# Designing a minibinder for UPF0235 protein C4571_02780

The target is UPF0235 protein C4571_02780 from a Candidatus Parcubacteria bacterium.

Target sequence: MKIFVKVKPRSKKDGVLKIDTAHFEVRTTSPSREGRANASVIEALARRLGVPKSKIEIIAGSKSRQKVFEILE

Starting binder sequence: SNMSLNEMIDELIEILMDIIFELLEEEGEETKEVIEYRNLVGHFADVFAKSDDEEAKREILRDLVRILRRNMDRLPKEKRDMVRYVARQLQ

Computed backbone of the complex, before any changes:
């Protein structure tokens, strides 16, 4: 299953907003170093979706605020 | 600038996803257009993740340019310039 994520770095609070079944907005307090941002986003999605981090794989947008993830079964 | 094919794909996917999220915000729901563009982004991401083939990457870029040219009126100048830049690299 693919999900499409808009990342908002340098936010006042961490948060995940579900827009619909496929589209999410992730707010992070992180100052947007690409590697750390991806790990923080994956962790936030894992908590929001109730899935292990190991089931969430980035497939596009690793250096972008617009990311595509695959949720592995 | 000497952007790699991978960097160009990342930039154009970002622009198309900006359009997707803008349309969602405007409509308040998942329209036929949003579903179409989301499915195309998913397809391009799959091919991009599975292939190191330069021609496959160029085909992704050609398709992205084609879609983004239909949506230039939604883009700020810097994003329009990026689309034009990538289009020139594919000639």
């Amino acid at each position: 299953m693919k999900i499409f994520v808009k990342v908002k770095p340098r936010s006042k609070k961490d948060g995940v907003l579900k827009i619909d079944t496929a589209h999410f907005e992730v707010r992070t307090t992180s100052p947007s170093r690409e590697g750390r941002a991806n790990a923080s986003v994956i962790e936030a999605l894992a908590r929001r979706l109730g899935v292990p981090k190991s089931k969430i794989e980035i497939i596009a947008g690793s250096k972008s605020r617009q990311k595509v993830f695959e949720i592995l079964e | 600038s000497n952007m790699s094919l991978n960097e160009m794909i990342d930039e154009l996917i970002e622009i198309l996803m900006d359009i997707i999220f803008e349309l969602l915000e405007e409509e308040g729901e998942e329209t036929k257009e949003v579903i179409e563009y989301r499915n195309l982004v998913g397809h391009f991401a799959d091919v991009f993740a599975k292939s190191d083939d330069e021609e496959a990457k160029r085909e992704i870029l050609r398709d992205l340019v084609r879609i983004l040219r239909r949506n230039m009126d939604r883009l700020p100048k810097e994003k329009r310039d990026m689309v034009r830049y990538v289009a020139r690299q594919l000639q």

Every structure and effect described here is a computer prediction, not a measurement.

## Trial 1: Glu14 to Leu

What does a hydrophobic side chain do here in the binder's first helix?

Result: Computed binding goes down sharply. Glu14 hydrogen-bonds to target Ser64 and rests against Gln66, whereas the variant has no reliable placement. Leucine's inability to hydrogen-bond may be responsible.

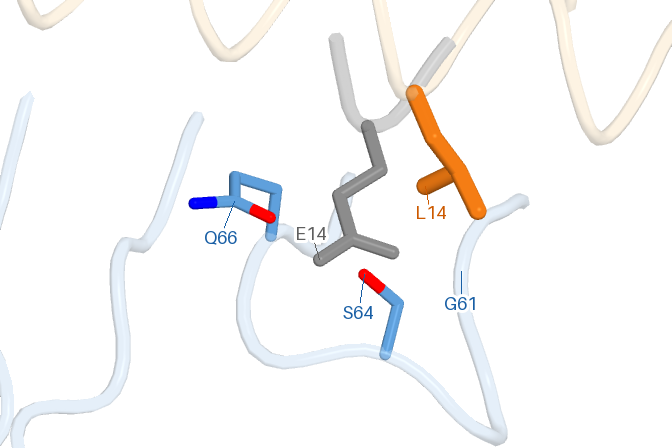
Glu14 to Leu near target Gly61, Ser64 and Gln66, with the old side chain gray, the new one orange and target residues blue. Here and below, any dashes link polar atoms that lie close in one sampled model; the discussion ignores those that don't recur across predictions.

## Trial 2: Phe21 to His

Can a more polar ring serve in the first helix?

Result: The predicted effect is strongly negative. Phe21 nestles among target Phe4, Val5, Lys6, Ile19, His23 and Gln66. Histidine yields no dependable complex, perhaps because it covers this partly hydrophobic patch poorly.

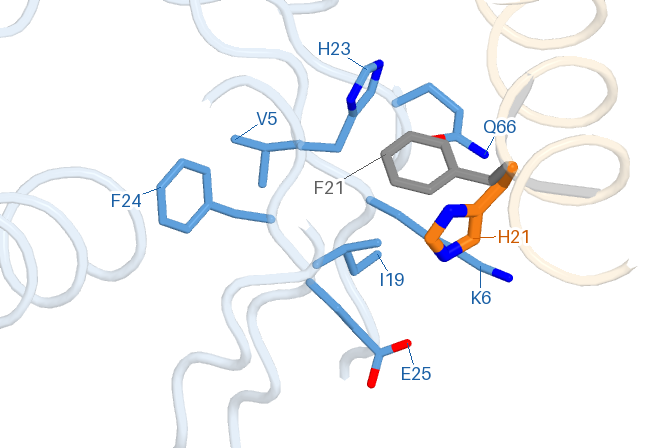
Phe21 to His, overlaid on the earlier pose, near target Lys6, Ile19 and His23.

## Trial 3: Met17 to Asn

How does a short amide fare one helical turn earlier?

Result: It is predicted to destabilize the complex greatly. Met17 lies against target Phe4, Gln66, Lys67 and Val68, while the variant finds no convincing position. Asparagine probably lacks the necessary reach and hydrophobicity.

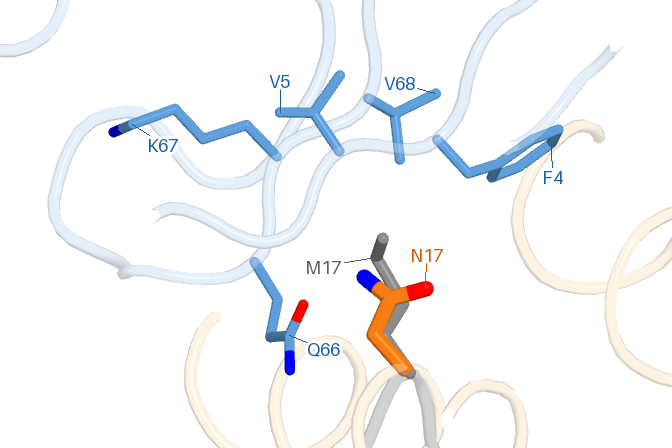
Met17 to Asn, overlaid on the earlier pose, near target Phe4, Gln66 and Val68.

## Trial 4: Arg38 to Leu

What follows from removing a charge in the binder's second helix?

Result: Computed binding drops steeply. Arg38 stretches along target Phe4, Ala22 and His23; with leucine, the docking becomes uncertain. Arginine's length or its flat, charged tip may matter.

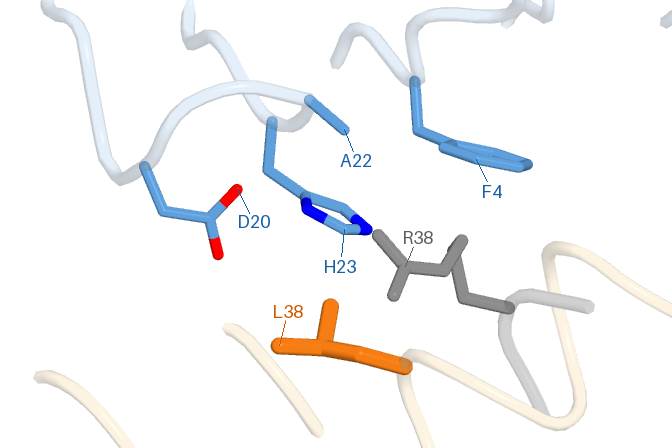
Arg38 to Leu near target Phe4, Ala22 and His23.

## Trial 5: Met17 to Phe

Does an aromatic ring suit position 17?

Result: The predicted effect is heavily negative. Methionine's fit against target Phe4 and Val68 gives way to an unreliable model. A rigid ring may fit badly where a flexible chain can adapt.

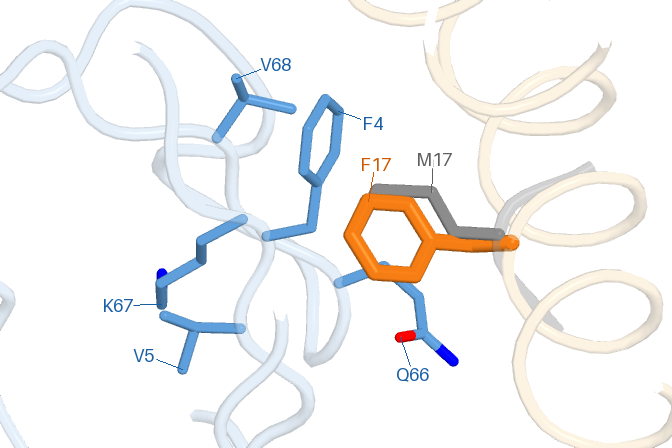
Met17 to Phe near target Phe4, Gln66 and Val68.

## Trial 6: Arg38 to Ile

Does a different branching pattern matter at position 38?

Result: Computed binding again goes far down, and no trustworthy arrangement emerges. Hydrophobicity alone apparently cannot replace arginine against target Phe4, Ala22 and His23.

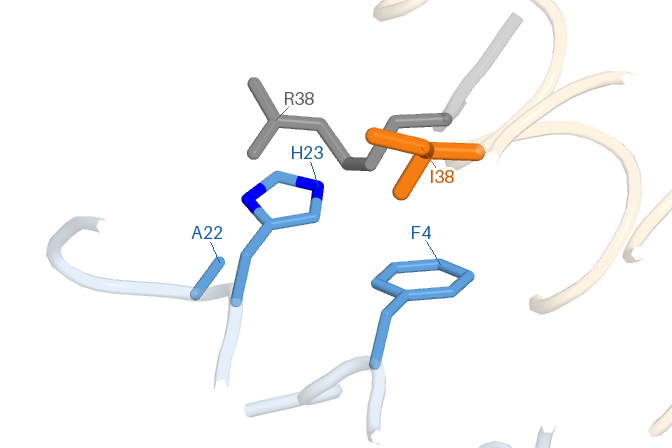
Arg38 to Ile near target Phe4, Ala22 and His23.

## Trial 7: Ile60 to Ala

What does trimming a side chain in the binder's third helix do?

Result: It is predicted to stabilize the complex, and this variant becomes the baseline. Neither residue consistently touches the target, but binder Lys50 gains a salt bridge with target Glu70. A shift in helix packing is possible, though the contacts do not establish a cause.

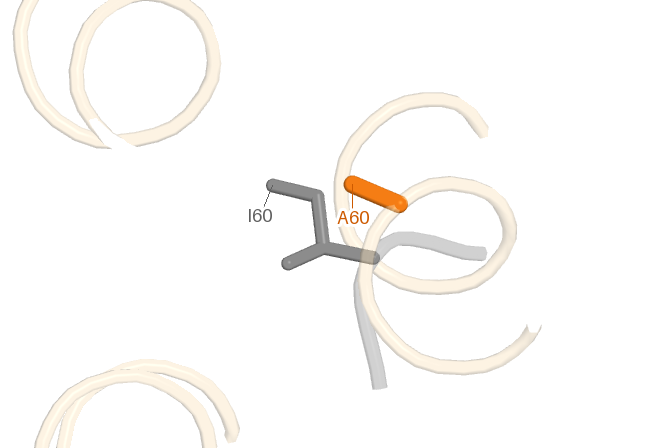
Ile60 to Ala, with no target residue close enough to draw.

## Trial 8: Phe21 to Asp

How does a negative charge fare at position 21?

Result: Computed binding falls a long way. Aspartate forms a salt bridge with target Lys6 and a hydrogen bond to Gln66, but the ring's packing disappears. Binder Leu24 also leaves target His23, and binder Arg38 leaves target Ala22. Polar bonds seem a poor exchange for broad hydrophobic coverage.

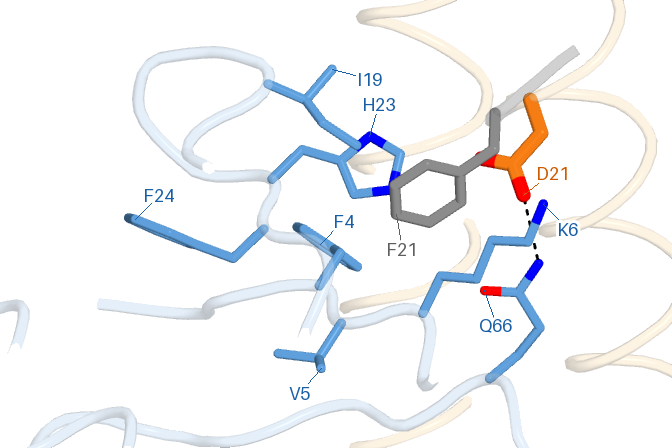
Phe21 to Asp near target Phe4, Lys6 and Gln66.

## Trial 9: Ile13 to Val

Does one carbon fewer matter in the first helix?

Result: The predicted effect is negative. Ile13 only grazes target Ala60, and valine makes no lasting contact, suggesting that even this marginal reach is useful.

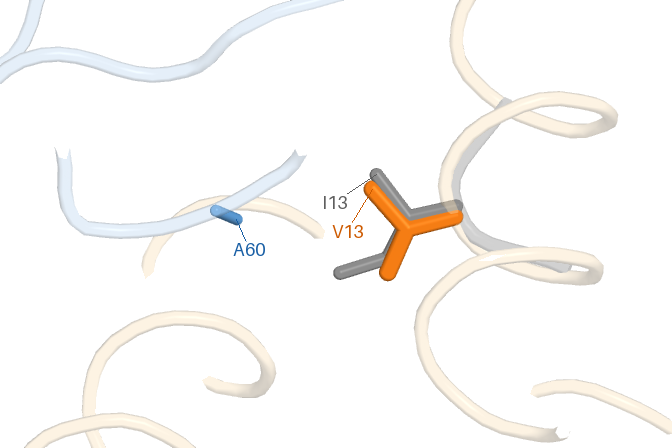
Ile13 to Val beside target Ala60.

## Trial 10: Phe21 to His

How does histidine behave now that the binder carries Ala60?

Result: Computed binding goes down. This time the complex can be interpreted: histidine retains only target Lys6 from phenylalanine's partners. Binder Arg38 gains a salt bridge with target Asp20, apparently too little to offset the lost packing.

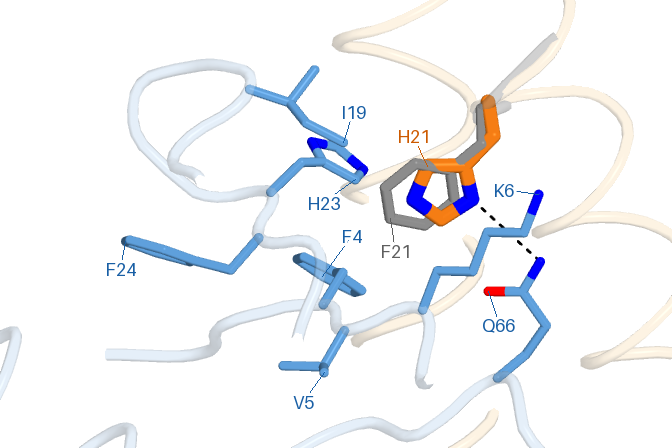
Phe21 to His near target Phe4, Lys6 and His23.

## Trial 11: Gly42 to Leu

What comes of adding a side chain in the second helix?

Result: The substitution is predicted to destabilize the complex. Leucine presses against target Lys2 and Phe4, which glycine only brushes, and binder Ile20 reaches Phe4 too. However, binder Glu14, Met17 and Phe21 lose packing with target Gln66, Val68 and His23, respectively. The bulk may pry the first helix out of place.

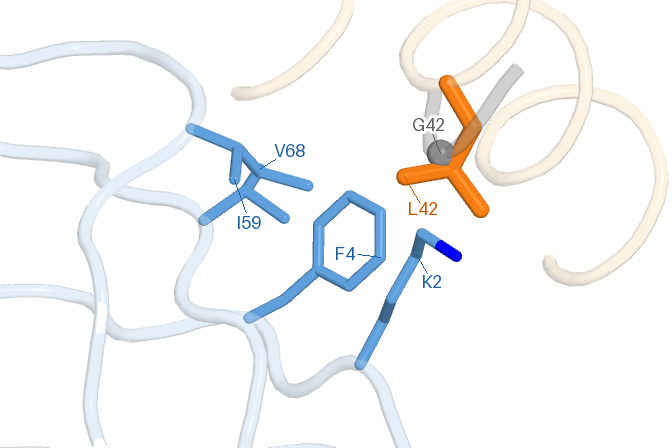
Gly42 to Leu near target Lys2 and Phe4.

## Trial 12: Ala49 to Met

How does a longer side chain fare farther along that helix?

Result: Computed binding declines sharply. Both residues touch target Ile59, but with methionine, binder Ala45 loses target Val68. A small residue probably lets the helix sit closer.

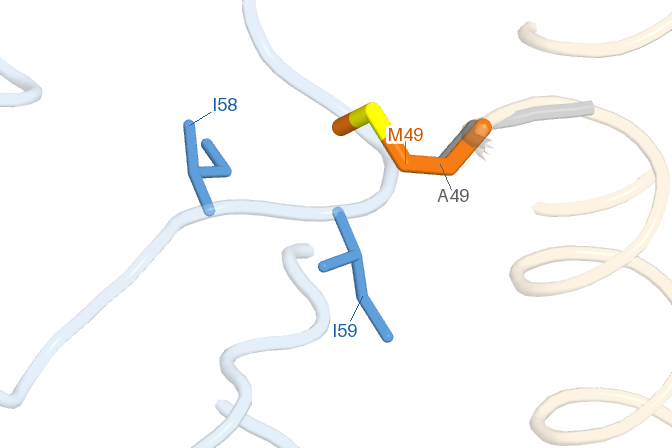
Ala49 to Met near target Ile58 and Ile59.

## Trial 13: Glu30 to Trp

What does a large aromatic do in the binder's loop?

Result: The predicted effect is strongly negative. Glu30 sits near the similarly charged target Asp20, whereas tryptophan hydrogen-bonds to it and lies against it. Binder Glu14 gains packing with target Ser64, while binder Arg38 loses target Ala22. These mostly favorable-looking changes do not explain the drop.

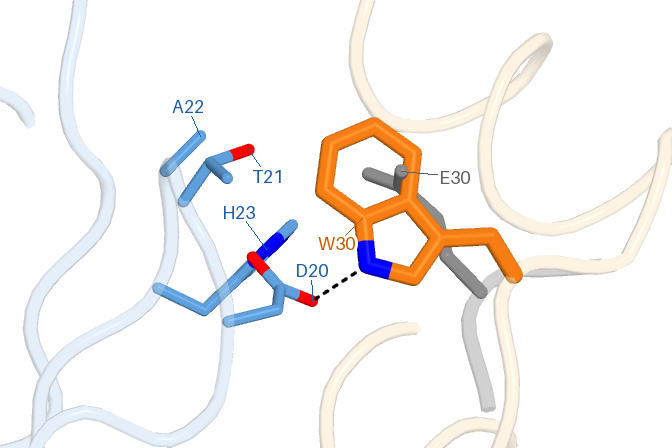
Glu30 to Trp near target Asp20 and Ala22.

## Trial 14: Met17 to Leu

Can a similarly sized hydrophobic residue replace methionine?

Result: Computed binding goes down. Leucine keeps target Phe4 and Gln66 but misses Val68. Together with asparagine and phenylalanine, this suggests a preference for a long, unbranched, flexible chain.

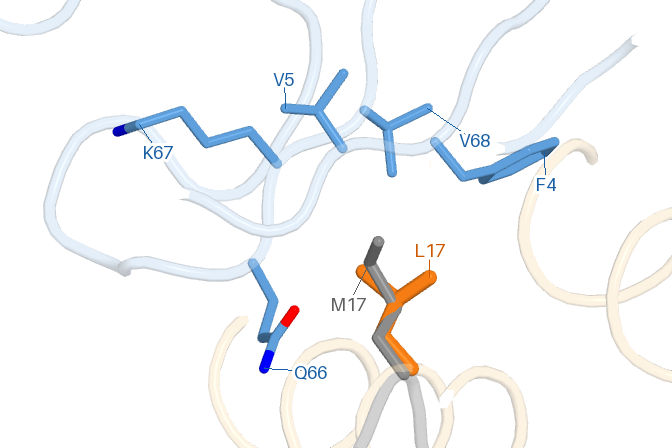
Met17 to Leu near target Phe4, Gln66 and Val68.

## Trial 15: Leu24 to Met

What about the reverse exchange, later in the first helix?

Result: It is predicted to destabilize the complex considerably. Leucine leans on target His23, whereas methionine meets Asp20, which also gains a salt bridge with binder Arg38. Losing the His23 contact may contribute, though the size of the effect is hard to explain.

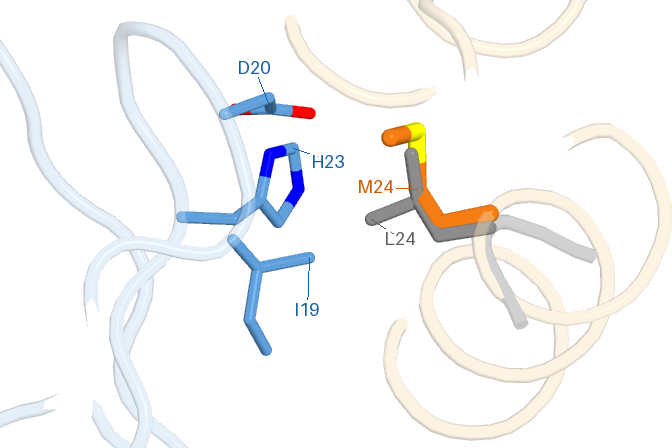
Leu24 to Met near target Asp20 and His23.

## Trial 16: Glu14 to Ser

How does a small hydroxyl side chain fare at position 14?

Result: Computed binding goes up, and Ser14 joins Ala60 in the baseline. Serine preserves the hydrogen bond to target Ser64 and replaces packing against Gln66 with a second hydrogen bond. Binder Ile13 now packs against target Ala60, and binder Asp18 against target Gln66. Serine plausibly permits a closer approach while supplying the polarity leucine lacks.

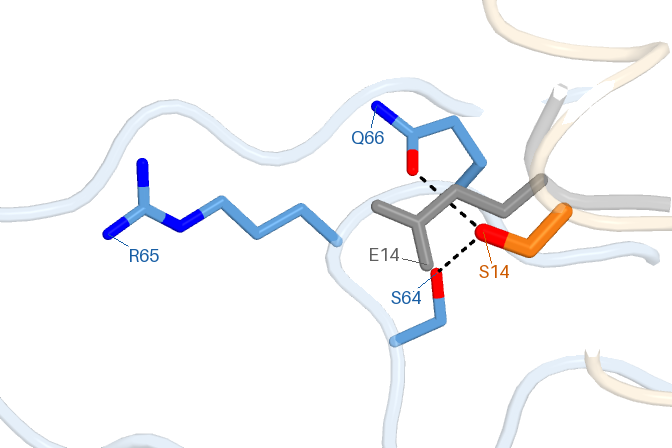
Glu14 to Ser near target Ser64 and Gln66.

## Trial 17: Asp10 to Gln

What does a longer, neutral residue do early in the first helix?

Result: The predicted effect is negative. Both residues hydrogen-bond to the backbone of target Gly61, but the newly gained packing of binder Ile13 and Asp18 disappears. Glutamine may hold the helix farther away.

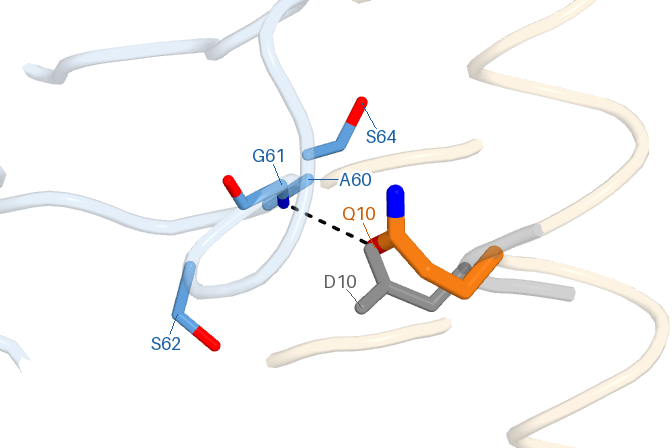
Asp10 to Gln near target Ala60 and Gly61.

## Trial 18: Ala45 to Phe

Does a ring suit this position in the second helix?

Result: Computed binding goes down steeply. Alanine tucks against target Ile59 and Val68, while phenylalanine leaves the binder without a credible placement. There is probably too little room.

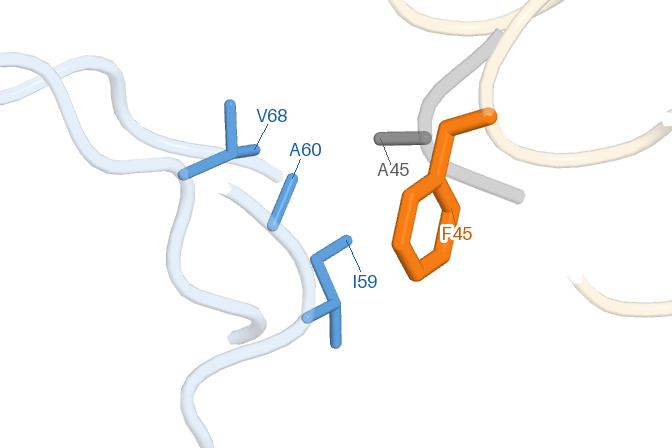
Ala45 to Phe near target Ile59 and Val68.

## Trial 19: Phe21 to Leu

Can an aliphatic side chain stand in at position 21?

Result: Leucine is predicted to destabilize the complex. It keeps target Lys6 and His23 but loses Phe4, Val5 and Ile19. Binder Ile13 leaves target Ala60, and binder Ser14 loses its bond to target Gln66. New links from binder Glu30 and Arg38 to target Thr21 and Asp20, respectively, apparently cannot compensate for the missing ring.

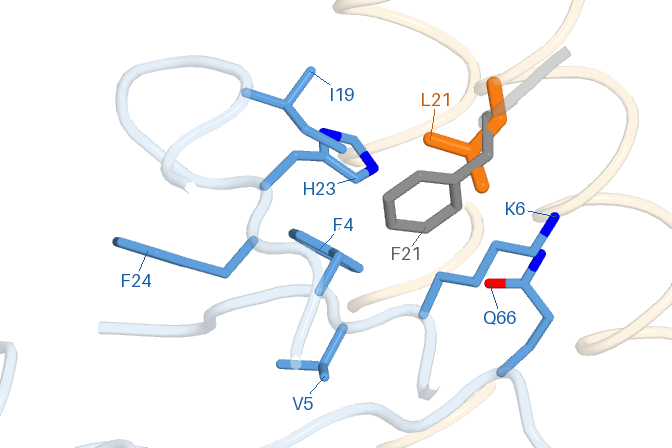
Phe21 to Leu near target Phe4, Lys6 and His23.

## What this target wants from a binder

The best design comes from trial 16 and carries Ile60 to Ala and Glu14 to Ser. Its interface is confidently modelled, and its computed binding is far above that of the starting design.

Final binder sequence: SNMSLNEMIDELISILMDIIFELLEEEGEETKEVIEYRNLVGHFADVFAKSDDEEAKREALRDLVRILRRNMDRLPKEKRDMVRYVARQLQ

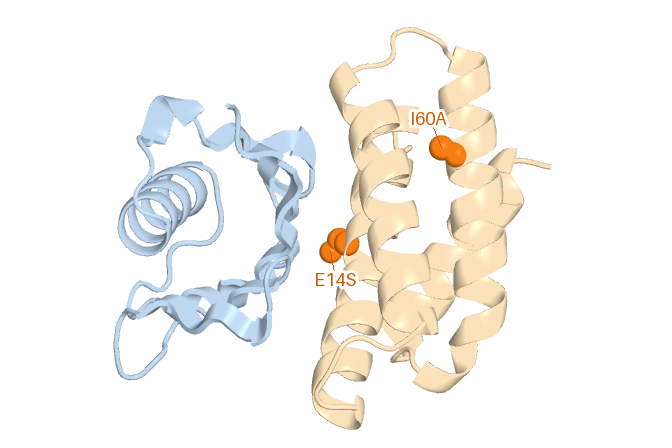
The final complex, with the target pale blue, the binder pale orange and the substituted side chains as orange spheres.

The predictions favor close packing over the target's strands around Phe4. On the binder, this calls for a large hydrophobic ring at 21, flexible methionine at 17, leucine at 24 and long arginine at 38. Binder positions 42, 45 and 49 do best kept small, probably so the second helix can lie close to target Phe4, Ile59 and Val68.

At the target's loop and the adjoining Gln66, the predictions favor short hydrogen-bonding side chains, binder Asp10 and Ser14, with binder Ile13 reaching target Ala60. Binder Asp46 and Lys50 add salt bridges with target Lys2 and Glu70, respectively, though neither is tested directly. Away from the interface, alanine is preferred to isoleucine at binder position 60.

The predictions argue against adding bulk where the second helix meets the target, placing tryptophan at binder position 30, or trading established packing for isolated polar bonds. A new contact is best judged together with what the rest of the interface loses.